Reading an arginine-rich surface, one swap at a time

The surface at stake here is a patch of helix and loop studded with arginines, with a few tyrosines around it and a short stretch of small and greasy residues in the middle. It belongs to a Nif11 domain-containing protein from Cyanophyceae, and the binder covering it is a minibinder of 88 residues. Every structure here is modelled, and every verdict on binding is a computed score rather than a laboratory measurement.

Target sequence: MNKQKLLDRAREFGGEARANYRADVITKADRDDLVSAAGLSDWGDFPEDLRRELIAAFAEGYRSESKHYI
Starting binder sequence: MSPEEILKEIKKNKDDKEIVSKLINVLIAHALIDPEETLSIAQELLAEGYMDAEAFEYVANPDEIREMMSDDFMKKVEEALKELEAQQ

Predicted structure:
């Protein structure tokens, strides 16, 4: 799975978390899904820059979902 | 706002999921500052059904939280605290 598809998936997880009134922090289940989709074994196998981008995409999705309820 | 005050506000606003979710994010931020008091409050919230297990795991593992927070998470928490305190 390429980088853009991983970012889109992380953003979707953030939106889902917001829609279900969960915390604005990416979960272990979401991280495990992204790791699997990338064909990796562990979250730490992602480059640090990509981990920060995935977390930022989650937060962006979380914030964007909030706009739907205003 | 202290963790004990956060607990009281969650119980007061239990029917407003939006307010409760903001207060849970505030509580998660407190785990970085006072992990022992925050954990005690989170255990009570979990037992009473106000906090889900995913949010509880972050309070229980504060070193992990720092790596999983977006860069603007603390700014968002500070803004939410201003809104909540202005209502008091």
């Amino acid at each position: 799975m390429n980088k853009q598809k991983l970012l889109d998936r992380a953003r979707e997880f953030g939106g889902e978390a917001r829609a279900n009134y969960r915390a604005d922090v990416i979960t272990k289940a979401d991280r495990d899904d992204l790791v699997s989709a990338a064909g990796l074994s562990d979250w730490g196998d992602f480059p640090e820059d990509l981990r920060r981008e995935l977390i930022a995409a989650f937060a962006e999705g979380y914030r964007s979902e909030s706009k739907h309820y205003i | 706002m202290s963790p004990e005050e956060i607990l009281k506000e969650i119980k007061k606003n239990k029917d407003d999921k939006e307010i409760v979710s903001k207060l849970i994010n505030v509580l998660i931020a407190h785990a970085l500052i006072d992990p022992e008091e925050t954990l005690s409050i989170a255990q009570e919230l979990l037992a009473e059904g106000y906090m889900d297990a995913e949010a509880f795991e972050y309070v229980a593992n504060p070193d992990e939280i720092r790596e999983m927070m977006s860069d603007d998470f603390m700014k968002k928490v500070e803004e939410a605290l201003k809104e909540l305190e202005a209502q008091q």

In the starting model, the binder's helix 2 faces one side of the patch. Its Lys17 and Ser21 rest against target Tyr21, Glu18 forms a salt bridge with target Arg18, and the Asn25 side chain hydrogen-bonds to the backbone of target Asp24. Tyr58 on helix 4 reaches target Val25, Ile26, Thr27 and Arg31. Further along, Met68 covers target Ile26 and Arg31, Asp71 pairs with target Arg52, and Phe73 and Lys76 on helix 6 meet target Asp24.

What does Ile65Thr do on helix 5? The mutant ranks much lower, so the working design stays as it is. Ile65 has no steady contact with the target, and the model finds no reliable placement for the mutant. The contacts therefore don't explain the size of the drop.

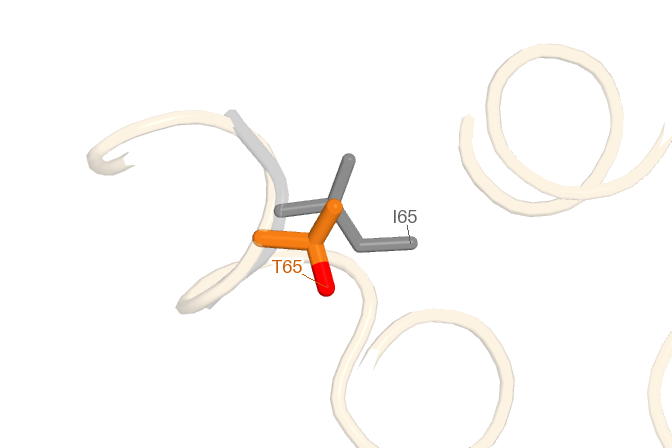
Close-up of Ile65Thr, with the old side chain in gray and the new one in orange; no target residue (blue in these views) is close enough to be drawn. These views use one predicted model apiece and draw its polar contacts as dashes; the description keeps to bonds found in a majority of the models.

What about Glu67Arg/Met68Phe, two neighbors on helix 5? This mutant ranks lower and is set aside. Glu67 hydrogen-bonds to target Arg52 through its backbone, while Met68 lies on target Ile26 and Arg31. The swap at 67 brings a positive charge towards an arginine, which may be part of the trouble, but the pair can't be separated here.

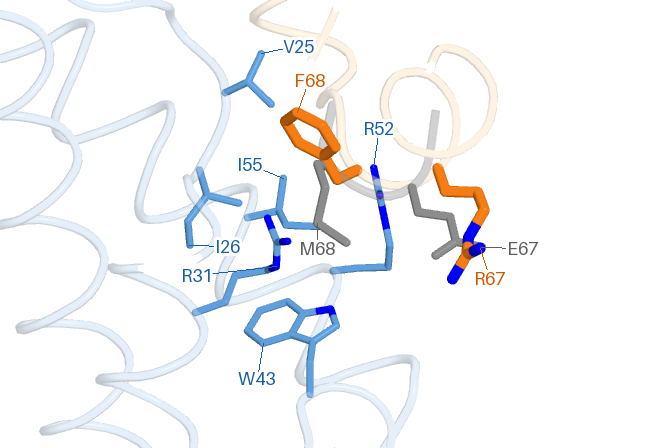
Close-up of Glu67Arg/Met68Phe laid onto the earlier design's pose, near target Ile26, Arg31, Trp43 and Arg52.

Can helix 2 take two arginines, as Lys17Arg/Asn25Arg? The prediction calls this strongly harmful, and the working design is kept. Lys17 sat against target Tyr21, and Asn25 held the backbone of target Asp24 with its side chain. Perhaps the large, charged arginine can't stand in for the small, neutral asparagine, though the mutant's placement is too uncertain to check.

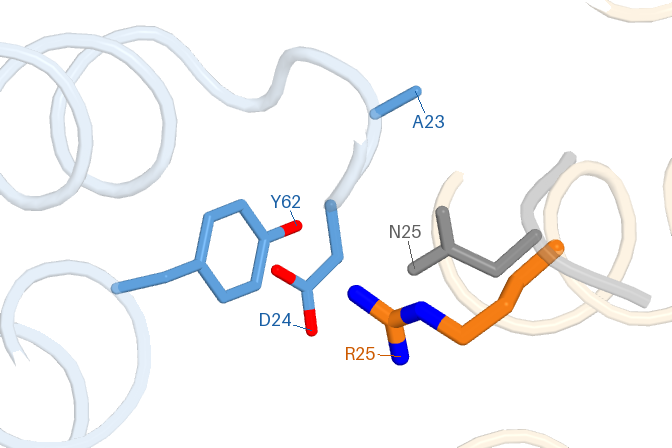
Close-up of Asn25Arg laid onto the earlier design's pose, near target Ala23, Asp24 and Tyr62.

What if position 67 changes alone, as Glu67Asn? The mutant comes out behind in the prediction, and the swap is dropped. The recorded contact with target Arg52 runs through the backbone, which asparagine also has, so the contact itself doesn't account for the result. Losing a negative charge near an arginine is one possible reason.

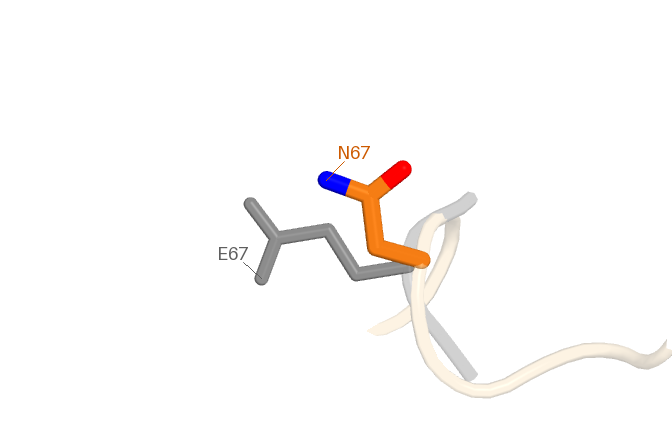
Close-up of Glu67Asn, with no target residue close enough to be drawn.

How does Asp52Ser/Glu67Lys/Asp71His fare? It ranks far lower, and the working design stands. Asp52, in a loop, makes only slight contact with target Arg22, whereas Asp71 forms a salt bridge with target Arg52. All three swaps remove an acid from a surface facing arginines, a plausible cause, but their shares can't be told apart.

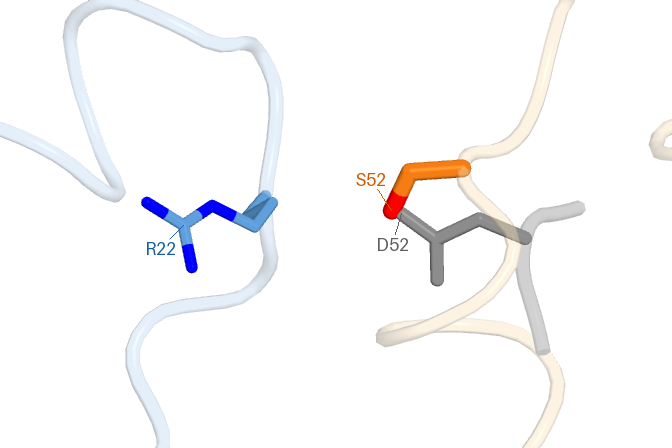
Close-up of Asp52Ser, near target Arg22.

Would greasier side chains suit helix 2, as in Lys17Val/Ser21Phe/Asp52Tyr? This mutant is predicted to be very harmful and isn't carried forward. Lys17 and Ser21 both rested on target Tyr21, and the model gives no dependable picture of what replaces them. More greasy surface evidently doesn't guarantee a better score, but no single swap can be blamed.

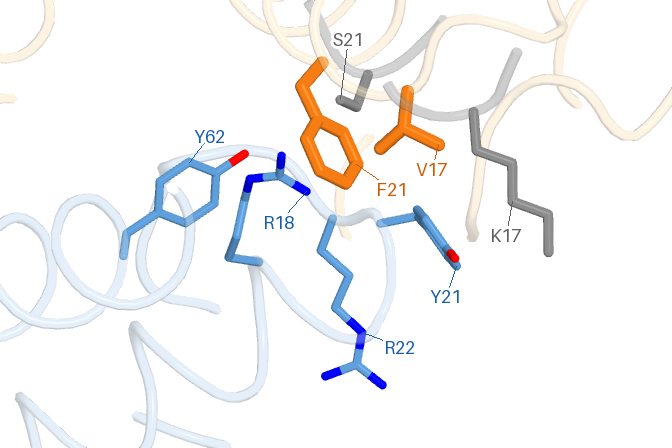
Close-up of Lys17Val/Ser21Phe, near target Arg18, Tyr21, Arg22 and Tyr62.

What follows from Glu18Ala/Glu64Lys/Met74Lys? The mutant falls far behind in the prediction, leaving the working design unchanged. Glu18 paired with target Arg18, a bond alanine can't make. Glu64 and Met74 had no steady contact with the target. The lost salt bridge may matter, but so may the two added lysines beside a positively charged surface.

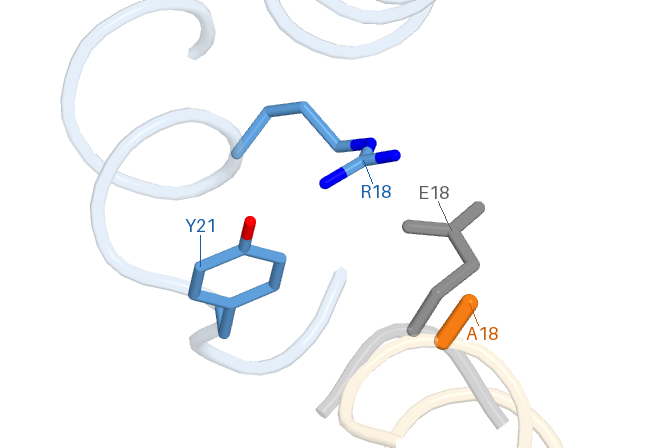
Close-up of Glu18Ala laid onto the earlier design's pose, near target Arg18 and Tyr21.

And Ile28Arg/Glu64Tyr/Phe73Ala? It ranks much lower and is discarded. Phe73 on helix 6 lay against target Asp24 and Val25, and alanine is too small to cover the same area. Ile28 only grazed target Ala23 and Val25. The loss of the aromatic ring is a reasonable suspect, not a proven one.

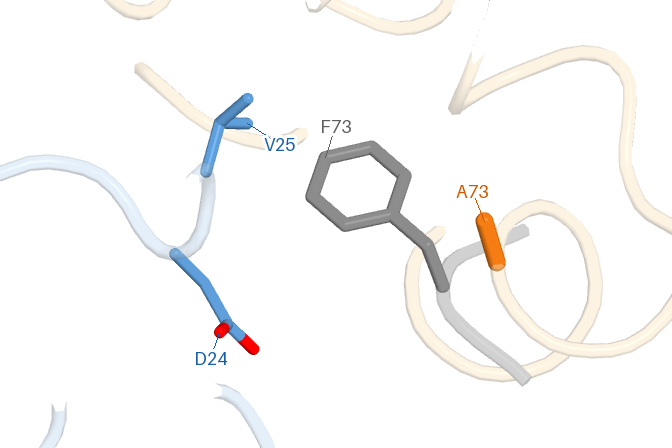
Close-up of Phe73Ala laid onto the earlier design's pose, near target Asp24 and Val25.

What happens when Ile65Thr and Met68Phe are made together? This mutant ranks far higher and becomes the working design. Phe68 keeps target Ile26 and Arg31 and adds target Trp43, while Thr65 makes slight contact with target Val25. The salt bridge from Asp71 to target Arg52 disappears from the model. The larger aromatic side chain probably helps by covering more of the patch. Still, Ile65Thr scored badly alone and Met68Phe scored badly beside Glu67Arg, so the credit belongs to the pair.

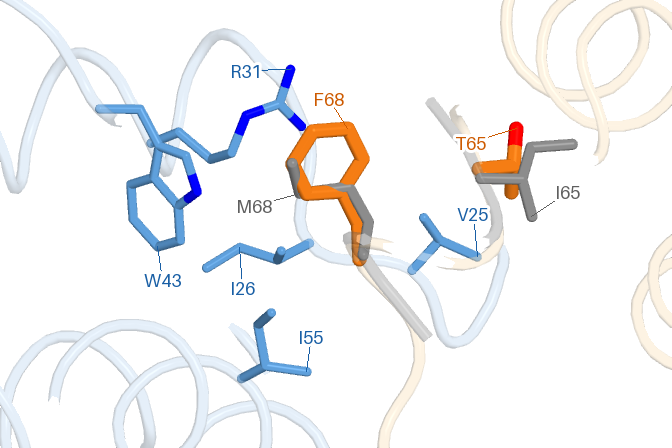
Close-up of Ile65Thr/Met68Phe, near target Val25, Ile26, Arg31 and Trp43.

Does Lys76Tyr suit the new working design? It comes out ahead, and the swap is kept. In this design Lys76 lies against target Arg63, a like charge. Tyr76 still rests on Arg63 but without the positive charge, so relief of repulsion is the likely reason. Phe68 also gains a backbone-to-backbone hydrogen bond with target Ile26.

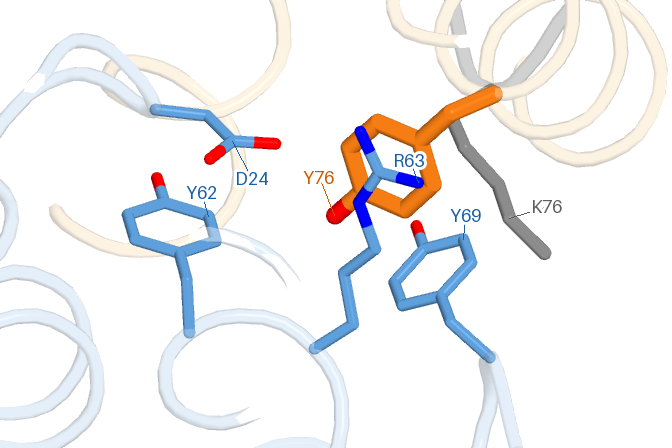
Close-up of Lys76Tyr, near target Asp24, Tyr62, Arg63 and Tyr69.

What about Glu18Ala/Ile19Lys/Met69Leu? The mutant ranks higher and is the new working design. Ala18 gives up the salt bridge with target Arg18 and settles against target Tyr21 and Tyr69. Lys19, like Ile19, has no steady contact. Leu69, in the loop after helix 5, now hydrogen-bonds to target Arg52 through its backbone, while the Phe68 backbone bond to Ile26 is lost. Small, greasy Ala18 may suit the two tyrosines, but the gain belongs to all three swaps.

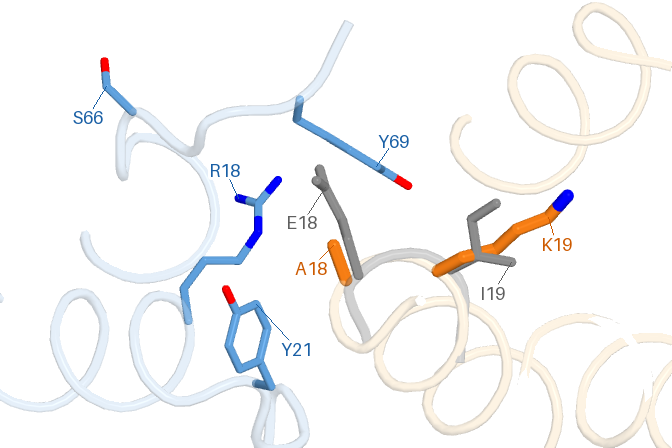
Close-up of Glu18Ala/Ile19Lys, near target Arg18, Tyr21, Ser66 and Tyr69.

Is there more to gain from Ser21Asn/Tyr76Glu? The prediction calls it harmless, about level with the working design, which is retained. Asn21 picks up hydrogen bonds to target Arg18 and Tyr62 and to the backbone of target Tyr21 and Arg22. Glu76 stays against target Arg63 but no longer touches Tyr62. Elsewhere, Ala18 loses Tyr21, and Ser70 and Asp72 lose their bonds to Arg63. The gains and losses may roughly cancel.

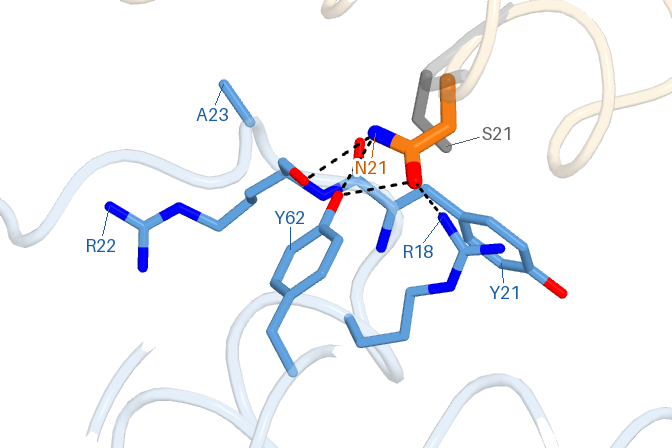
Close-up of Ser21Asn, near target Arg18, Tyr21, Arg22, Ala23 and Tyr62.

Can the loop take an acid, as Leu69Asp? On its own, this swap is strongly harmful in the prediction, so Leu69 remains. Its hydrogen bond to target Arg52 comes from the backbone, and the mutant has no trustworthy placement to compare. An acid might be expected to like a nearby arginine, yet this position seems to prefer a greasy side chain.

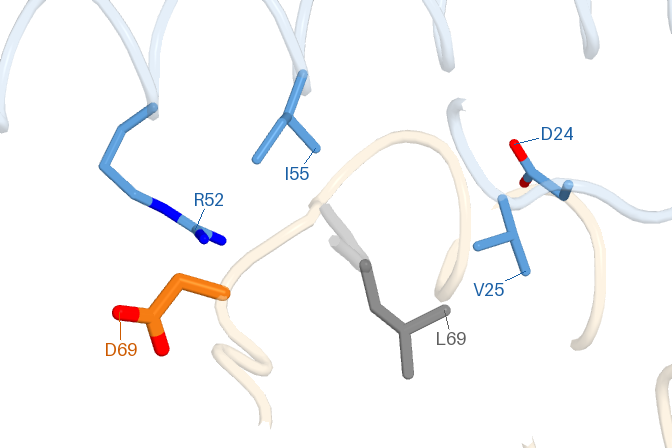
Close-up of Leu69Asp laid onto the earlier design's pose, near target Asp24, Val25, Arg52 and Ile55.

How does Ser21Asn/Ile28Ala/Phe68Met do? It ranks far lower, and the working design holds. Phe68 covered target Ile26, Arg31 and Trp43, and methionine gives up the aromatic ring. That fits the earlier rise with phenylalanine here, but Ile28Ala also trims a side chain near target Ala23 and Val25, so the cause remains shared.

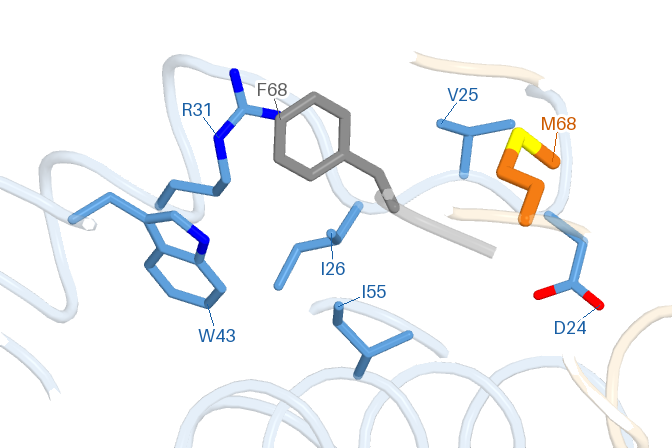
Close-up of Phe68Met laid onto the earlier design's pose, near target Ile26, Arg31 and Trp43.

What of Lys17Pro/Asn25Leu/Thr38Ala? This mutant drops far behind and is rejected. Pro17 still rests on target Tyr21, and position 38 touches nothing steadily before or after. Leu25, however, can't make the side-chain hydrogen bonds that Asn25 made to target Tyr62 and the backbone of Asp24. That loss is the likeliest reason, although backbone bonds from Glu67 and Leu69 to Arg52 vanish too, as does the bond from Ser70 to Arg63.

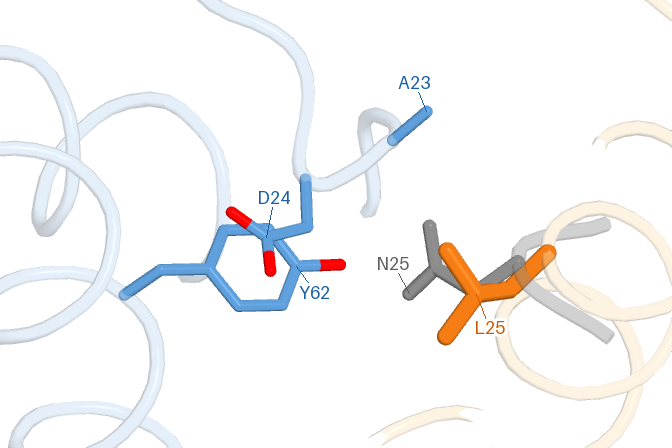
Close-up of Asn25Leu, near target Ala23, Asp24 and Tyr62.

Could an aromatic serve at position 25, as in Asn25Trp/Glu54Gln? The mutant ranks far lower, and the working design is unchanged. Trp25 lies on target Arg22 and Ala23 but loses the bonds to Asp24 and Tyr62. Gln54 rests on target Thr27. The whole binder shifts, gaining a salt bridge from Glu64 to target Arg31 and losing Glu67's bond to Arg52. Bulky tryptophan may not fit where asparagine did, though Glu54Gln could contribute.

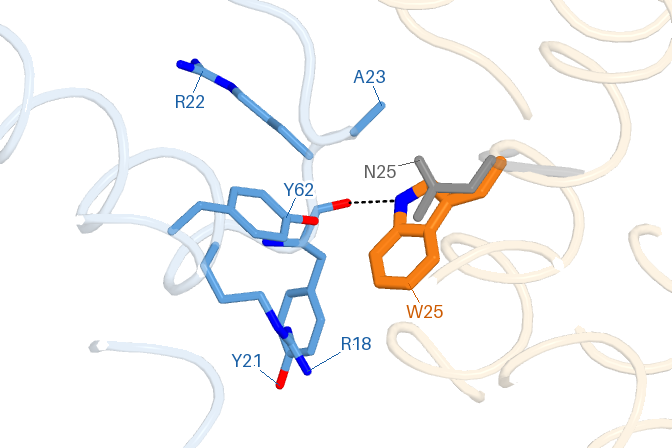
Close-up of Asn25Trp, with the old binder laid onto the new pose, near target Arg22, Ala23 and Tyr62.

The best design overall is therefore the one carrying Glu18Ala, Ile19Lys, Ile65Thr, Met68Phe, Met69Leu and Lys76Tyr. It ranks far higher than the start, with a confidently modelled interface.

Final binder sequence: MSPEEILKEIKKNKDDKAKVSKLINVLIAHALIDPEETLSIAQELLAEGYMDAEAFEYVANPDETREFLSDDFMKYVEEALKELEAQQ

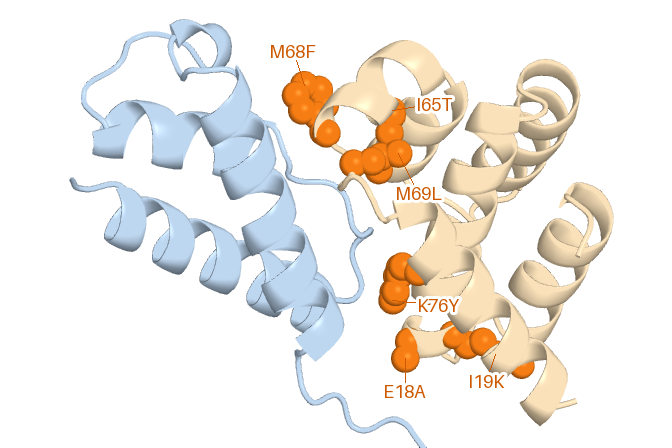
The whole final complex, with the target in pale blue, the binder in pale orange, and side chains that differ from the start as orange spheres.

What does this target want from a binder? On helix 2, the predictions favor a small, neutral, hydrogen-bonding asparagine at 25, since arginine, leucine and tryptophan all came with large drops, though always alongside other swaps. Lys17 is best left alone on similar, equally shared evidence. Position 18 is less settled: alanine appears in both a failing and a winning combination.

In the middle of the patch, the predictions favor a broad aromatic at 68 against Ile26, Arg31 and Trp43, paired with threonine at 65. They also favor keeping Phe73 against Asp24, though its loss was tested only in company. Position 69 wants a greasy side chain, and aspartate there is clearly disfavored.

Around the target's arginines, charge calls for care. Glu67 is worth keeping, as asparagine alone scores worse and arginine and lysine fare no better in combinations. In the final model, Asp71 and Asp72 pair with Arg52 and Arg63. At 76, an uncharged aromatic is favored over lysine, and glutamate may be tolerated. The things to avoid are added positive charge facing the arginines, bulk at 25, and the assumption that a swap which fails alone will fail in every combination.